Mutating a minibinder against a Flexivirga SRPBCC family protein

The starting design was a helical minibinder of 94 residues, set against a largely hydrophobic surface of an SRPBCC family protein from Flexivirga. All structures and outcomes here were computed from predicted interfaces, not measured.

Target sequence: MSDVVLVQESSASVARLWQVATDWPGHSRFFPLTTVRVDAGSPGVDLRLHATTRIGPLRLHDPMVVTRWSPPGERGSCELRKTGRILGGRTLLEVEPVGAGSRLRWTTDVGPAPHWLRRLAVPVAKVSAIPLYRHVVRAIAREAEHD

Starting design: MLEALLKIVEEVMKEPPDPDLNVILEKLEKAKSVEEIIEVLAEGKSKFNKYLAEFIKAKEELVKAGDMTLEEVKKAISIFVEEYKKEREKYLKQ

The two are predicted to dock like this:
């Protein structure tokens, strides 16, 4: 599967953009219909996240685990891996300096799916996933730029 | 999001197709807002209409924020419906 890559610049510092982008429960404010909670533990590798999306009576649980955690000095990066039963996949978040501000790069890869479902999911995900992630990275940047 | 969509497909395939699907699709093509799309979907009773309406409600927020256009919403629906019909045809031939 091809990666979906979103890039968003911000006037916020690298440290501030990283703080907002990796405050996992705060993602509930950015993803419509979705609540994100984290298990107890320190930030970093092996921290588990639980996203729940409600679509009418349907509840979709999307568990994830942090597999890479490199907070900024100059650049920051972290990686989440999906651990649910339907799809694997990973999301890579990277923050780097740009002039006096910063840049967030959000890379989402979807893992293998059952062949018979891939033909429905992949085309629709491509046309709707990009606008969704565009919305999310813009919301993260806006929050990072304000207190 | 991909998991959400796969789950919707899985649940919708448990029911026979909505007999009014073509009428609903014609109305969706003419819709001039995301709100109108949701209203058209509410006219149907199937899981297809219900779950798609809820999914589209999330897109309304994106459209209001300027992060998604009405045409992008319609394109996503069109692709979903086209693939749904293909999967239905294969299932019915079994």
């Amino acid at each position: 599967m091809s990666d979906v890559v979103l890039v968003q610049e911000s006037s916020a510092s690298v440290a501030r953009l990283w703080q907002v982008a990796t405050d996992w429960p705060g993602h509930s404010r950015f993803f419509p219909l979705t609540t994100v909670r984290v298990d107890a533990g320190s930030p970093g590798v092996d921290l588990r996240l639980h996203a729940t999306t409600r679509i009418g009576p349907l509840r979709l649980h999307d568990p994830m685990v942090v597999t890479r955690w490199s907070p900024p000095g100059e650049r920051g990066s972290c990686e989440l891996r999906k651990t649910g039963r339907i799809l694997g996949g990973r999301t890579l978040l990277e923050v780097e300096p740009v002039g006096a501000g910063s840049r967030l790069r959000w890379t989402t890869d979807v893992g293998p799916a059952p062949h018979w479902l891939r033909r429905l999911a992949v085309p629709v995900a491509k046309v709707s996933a990009i606008p969704l992630y565009r919305h999310v990275v813009r919301a993260i940047a806006r929050e990072a730029e304000h207190d | 999001m991909l998991e959400a969509l796969l789950k919707i497909v899985e649940e919708v395939m448990k029911e026979p197709p909505d007999p009014d699907l073509n009428v609903i699709l014609e109305k969706l093509e003419k819709a001039k807002s995301v709100e109108e799309i949701i209203e058209v979907l509410a006219e149907g009773k199937s899981k297809f209409n219900k779950y798609l309406a809820e999914f589209i409600k999330a897109k309304e927020e994106l459209v209001k924020a300027g992060d998604m256009t009405l045409e992008e919403v319609k394109k996503a629906i069109s692709i979903f419906v086209e693939e749904y019909k293909k999967e239905r045809e294969k299932y019915l031939k079994q």

Binder helix 1 lay against target I55, L58 and L60 and reached target L117, A121 and V124. Helix 4 ran from target P57 past L33 to a patch formed by P32, P131, L132 and H135. In the following loop, binder D67 hydrogen-bonded to target R134 and H135 and formed a salt bridge with R138. Helix 5 rested on target L120, P123, V124 and V127.

Step 1. The mutations were A4V, K59M and K75E. Binder A4 had grazed target I55 and L60, K59 had grazed target S128 and L132, and K75 had rested on target V127. Due to these changes, the predicted interaction was undermined, and the starting design was kept. V4 fitted against target T53, I55 and L60, but M59 only brushed target S128 and E75 had no steady partner. Those losses may have outweighed the added packing.

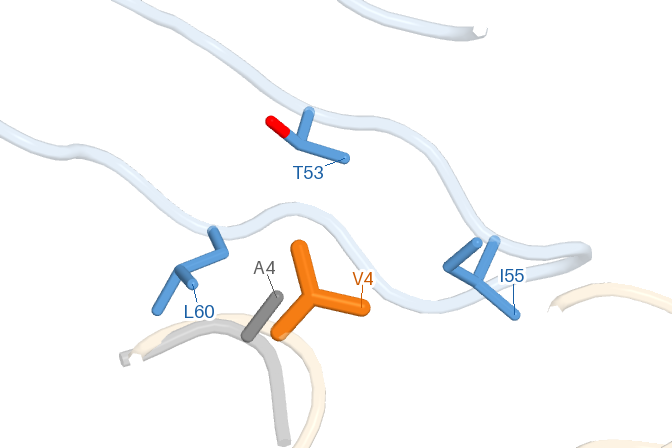
A4V beside target T53, I55 and L60, with the old side chain gray, the new one orange and target residues blue. Each close-up shows one of several predicted models, with close polar atoms joined by dashes; a bond that most other predictions lack is treated as absent in the text.

Step 2. L5K, L62M and F80E were made together. Binder L5 had contacted target V124, L62 had filled the target patch of P32, P131, L132 and H135, and F80 had no steady target contact. In this variant, predicted recognition of the target was far poorer than in the starting design. No reliable pose emerged. Replacing two hydrophobic side chains with charges may have harmed both the interface and the binder's own packing.

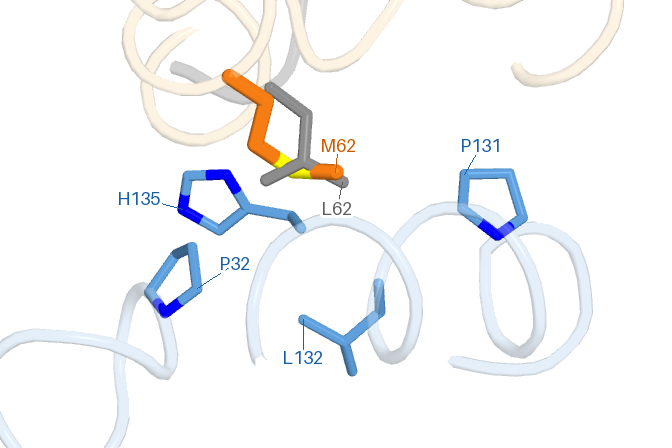
L62M with target P32, P131, L132 and H135.

Step 3. Next came L2V, A65L and E72R. Binder L2 had leaned on target V110, while A65 skimmed target H135 and E72 skimmed target P131 and R134. With these mutations, predicted binding weakened sharply, and they were dropped. The binder could not be placed with confidence. An arginine near target R134 might be repelled, though its effect was not isolated.

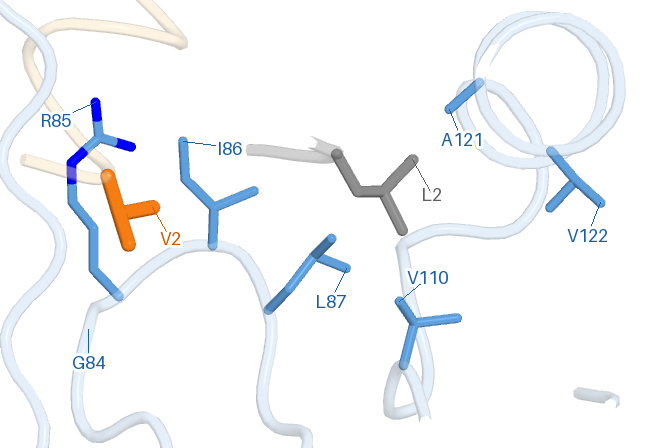
L2V, laid onto the earlier pose, among target residues including L87, V110 and A121.

Step 4. This step combined V9A, M68K and K75R. Binder V9 had no lasting target contact, M68 lay on target P131, and K75 lay on target V127. Due to the combination, the modelled interaction was severely undermined, leaving the starting design in place. The pose was uncertain, but lysine would plausibly be a poor substitute for methionine against a nonpolar proline ring.

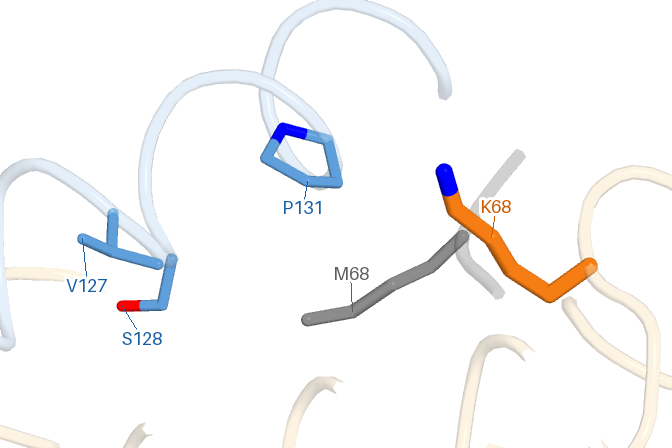
M68K with target V127, S128 and P131.

Step 5. A4V and K75E were tried with M13L. Binder A4 had lightly touched target I55 and L60, K75 had met target V127, and loop residue M13 had no steady target partner. In this variant, predicted recognition improved over the starting design, and it became the best design so far. V4 packed against target I55 and L60, E75 kept the contact with target V127, and L13 stayed off the interface. Binder L2 gained target L117, while L6 lost target L117 and A121 and E83 lost target L120. Valine probably suited the hydrophobic strands, but step 1 had also carried A4V and K75E. The difference therefore lay in adding M13L, keeping K59, or both.

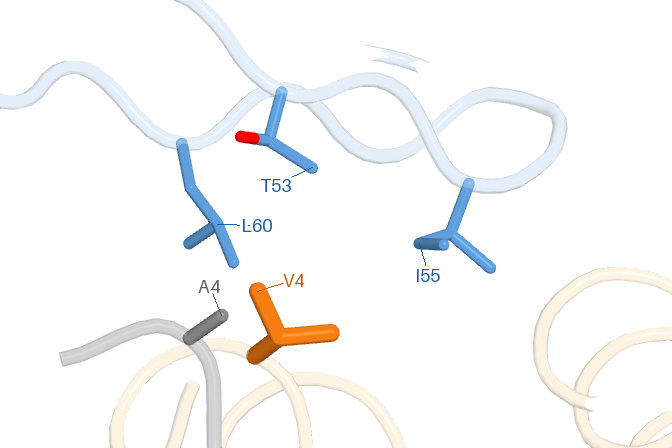
A4V against target T53, I55 and L60.

Step 6. V4K, L62G and M68L were applied to that design. Binder V4 had sat on target I55 and L60, L62 on target P32, P131, L132 and H135, and M68 on target P131. With these mutations, computed binding weakened greatly, and none was kept. There was no dependable pose to inspect. A charge against the strands and the removal of a leucine side chain could each have cost hydrophobic contact.

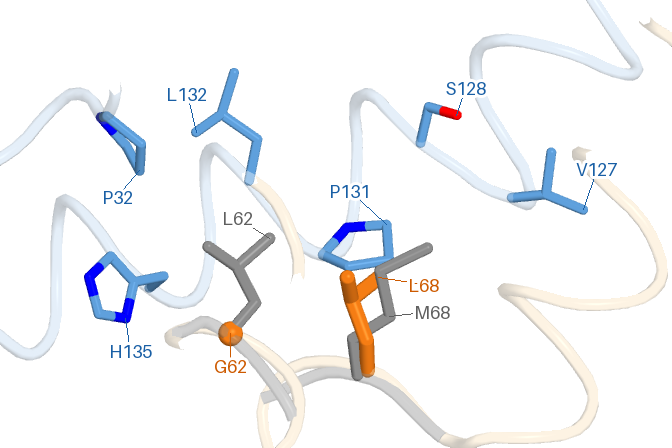
L62G and M68L, laid onto the earlier pose, near target residues including P32, P131, L132 and H135.

Step 7. Y51W, A58I and E61Q all fell in helix 4. Binder Y51 had covered target P57 and L58, A58 had met target L33, and E61 had brushed target P32 and H135. Due to these changes, the predicted interaction was badly undermined, and the variant was set aside. Its placement was unresolved. The larger side chains at binder positions 51 and 58 may have crowded a closely fitting helix.

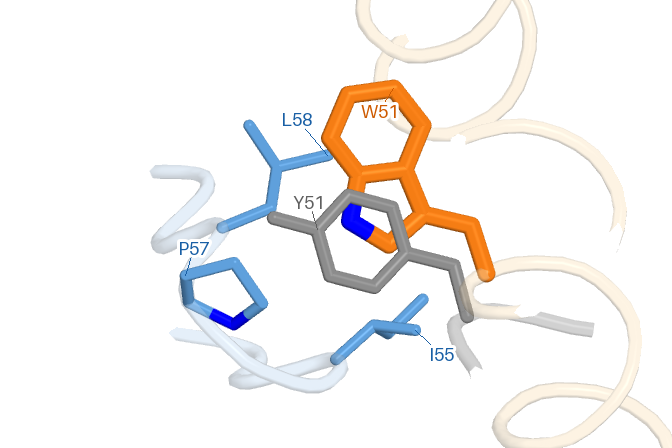
Y51W with target I55, P57 and L58.

Step 8. The mutations were E54I, A65Y and E72L. The old contacts were all slight: binder E54 with target L33, I55 and G56, A65 with target H135, and E72 with target V127 and P131. In this variant, modelled recognition was far poorer than in the best design so far, which was retained. No trustworthy pose was found. These peripheral sites may suit small or polar residues better than bulky hydrophobic ones.

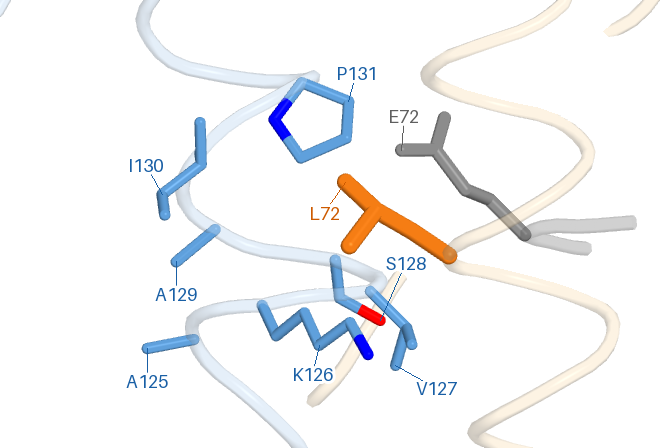
E72L, laid onto the earlier pose, beside the target stretch from A125 to P131.

Step 9. L62P was made alone, late in helix 4, where the leucine had contacted target P32, P131, L132 and H135. With L62P, predicted binding improved, and the mutation was carried forward. P62 retained only target H135, but binder G66 gained a backbone hydrogen bond to target R138, E54 hydrogen-bonded to the backbone of target G56, and F55 met target I55. Binder L2 lost target L117, and I79 lost target P123. Proline restricts the backbone and often bends or ends a helix, so it may have reseated helix 4 and the next loop.

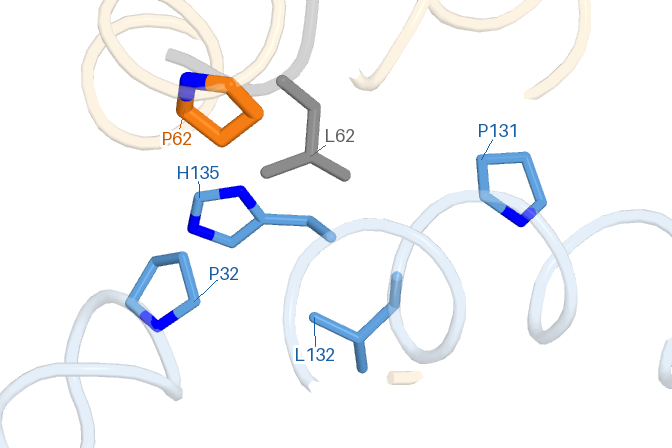
L62P with target P32, P131, L132 and H135.

Step 10. L2V, E72K and E75M followed. By now binder L2 lay against target L120 and A125, E72 rested on target P131 and formed a salt bridge with R134, and E75 only grazed target V127. Due to these mutations, the computed interaction was strongly undermined, and they were discarded. The new contacts could not be established. Reversing the charge opposite target R134 was a likely contributor, although L2V had also been present in step 3.

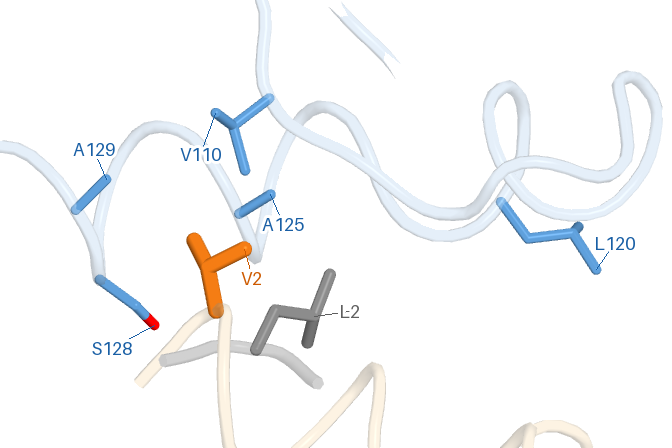
L2V among target V110, L120, A125, S128 and A129.

Step 11. K86E reversed the charge of a helix 5 residue that had no steady target contact. In the K86E variant, predicted recognition was far poorer than in the best design so far, so the lysine stayed. The binder had no well-defined placement, and the interface contacts did not explain the loss.

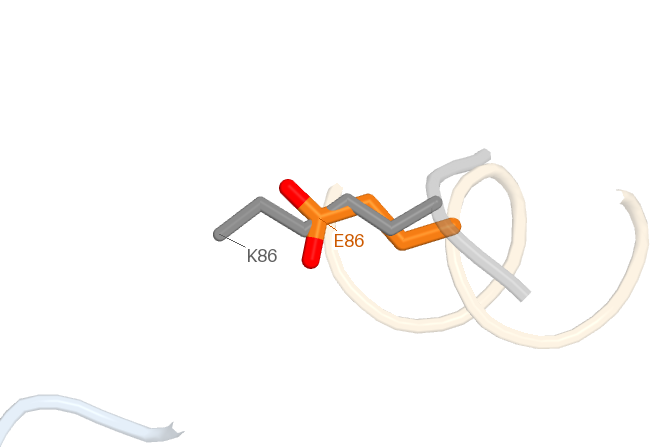
K86E, laid onto the earlier pose, with no target residue close enough to be drawn.

Step 12. V12S, P19V and A58G were combined. Binder V12, in helix 1, and P19, in a loop, had no stable target contacts, while A58 sat against target L33. With these mutations, predicted binding improved greatly, and all three were carried forward. S12 and V19 remained off the interface, and G58 only brushed target P32 and L33. Binder P62 gained target P32, E54 exchanged its hydrogen bond to target G56 for packing, and E87 lost a salt bridge to target R119. Removing the methyl group may have let helix 4 settle closer, but the other two mutations could have acted through the binder's fold.

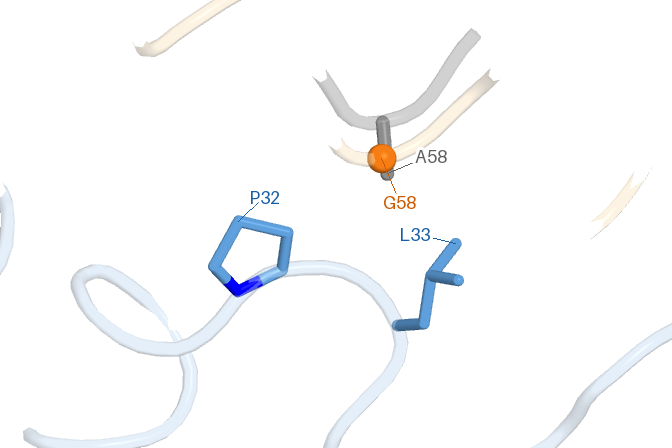
A58G beside target P32 and L33.

Step 13. E83W changed a helix 5 glutamate that had lain against target L120. Due to E83W, the modelled interaction was heavily undermined, and the glutamate was kept. No convincing pose remained. Despite the hydrophobic neighbor, the site may have lacked room for a rigid indole ring, or needed a side chain whose tip could stay in water.

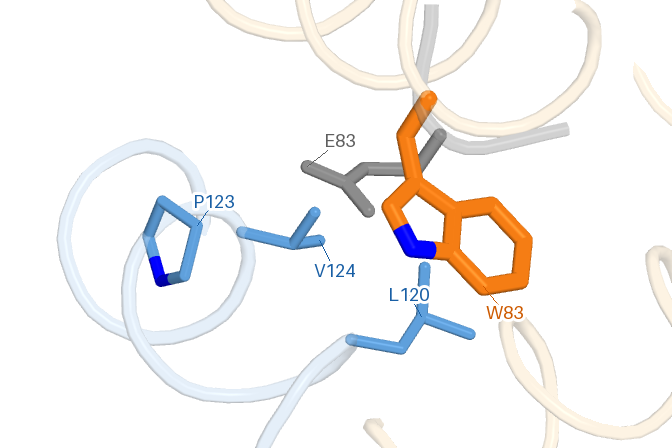
E83W, laid onto the earlier pose, with target L120, P123 and V124.

Step 14. The mutations were E54D, P62F and I79F. Binder E54 had contacted target I55 and G56, P62 target P32 and H135, and I79 target V127. In this variant, computed recognition was much poorer than in the best design so far, and it was not pursued. Its pose was too uncertain to read. The phenylalanines may have been too bulky, and any backbone effect of the proline would have been lost.

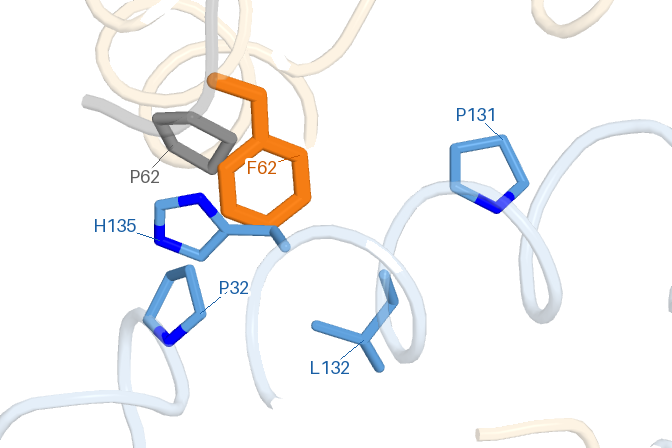
P62F with target P32, P131, L132 and H135.

Step 15. Y51H, P62Y and I79Q were introduced together. Binder Y51 had rested on target P57 and L58, P62 on target P32 and H135, and I79 on target V127. With this set, expected binding weakened steeply, and it was dropped. The complex could not be modelled confidently. An aromatic ring again displaced the proline, and the more polar residues at binder positions 51 and 79 probably matched their nonpolar partners less well.

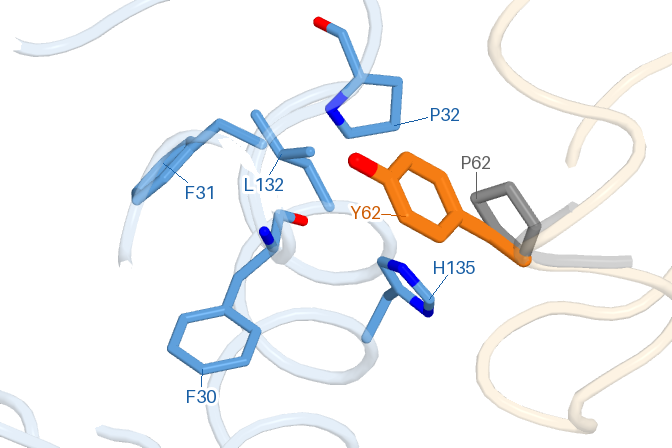
P62Y with target F30, F31, P32, L132 and H135.

Step 16. M68F altered the loop methionine that had leaned on target P131. Due to M68F, the predicted interaction was greatly undermined, and the methionine was retained. F68 reached target V127 as well as P131, but the pose shifted. Binder L6 picked up target I86 and W116, and E54 picked up target P57. Meanwhile E11 lost target L58, F55 lost target I55, and P62 lost target P32. The rigid ring seemed to gain local contact at the expense of the overall fit.

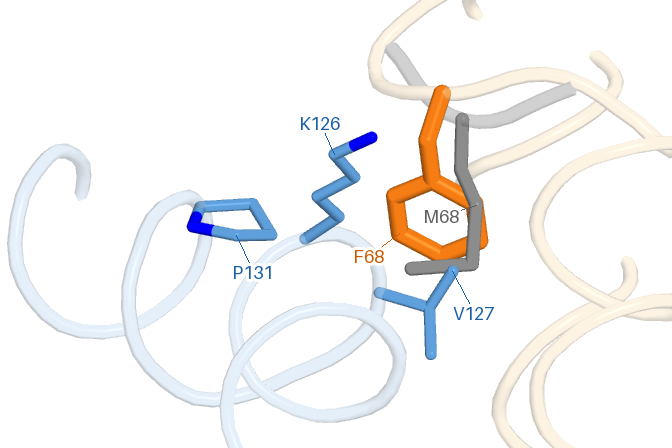
M68F, with the old binder laid onto the new pose, beside target K126, V127 and P131.

The best design overall came from step 12 and carried A4V, V12S, M13L, P19V, A58G, L62P and K75E. Its interface was modelled with confidence, and its predicted binding was far better than that of the start.

Final design: MLEVLLKIVEESLKEPPDVDLNVILEKLEKAKSVEEIIEVLAEGKSKFNKYLAEFIKGKEEPVKAGDMTLEEVKEAISIFVEEYKKEREKYLKQ

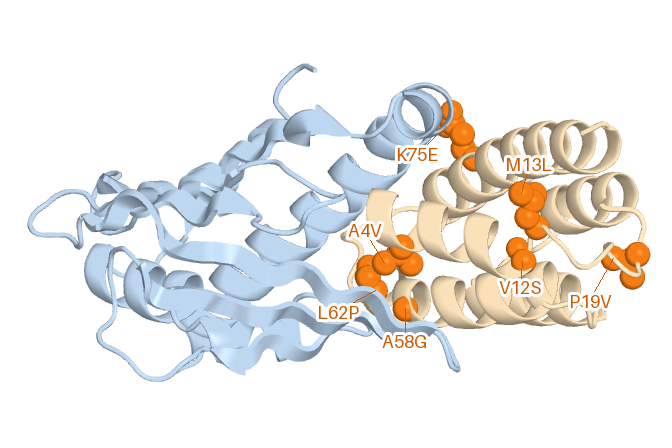
The whole final complex, with the target pale blue, the binder pale orange and side chains that differ from the start as orange spheres.

The predictions favored moderately sized nonpolar side chains over the target's hydrophobic surface. In helix 1, binder V4 met target T53 and I55, while L2, L5 and L6 met target A121, V124 and L117, respectively. Binder I79 covered target V127, and flexible M68 covered target P131. Aromatics fitted at binder Y51, against target P57 and L58, and at F55, against target I55. Near target P32, L33 and H135, compact residues were favored: proline at binder position 62, whose benefit was isolated, and glycine at 58, whose benefit was not.

Opposite the target's arginines, the favored design was acidic. Binder D67 paired with target R138 and R142 and hydrogen-bonded to H135, E72 paired with target R134, and G66 added a backbone hydrogen bond to target R138.

The predictions most clearly disfavored M68F, E83W and K86E, each tested alone. Less directly, combined mutations argued against lysine at binder positions 4, 5 and 68, positive charge at 72, and bulky replacements at 58, 62 and 65. On the whole, they favored a close fit across all three contacting helices over extra bulk at any one site.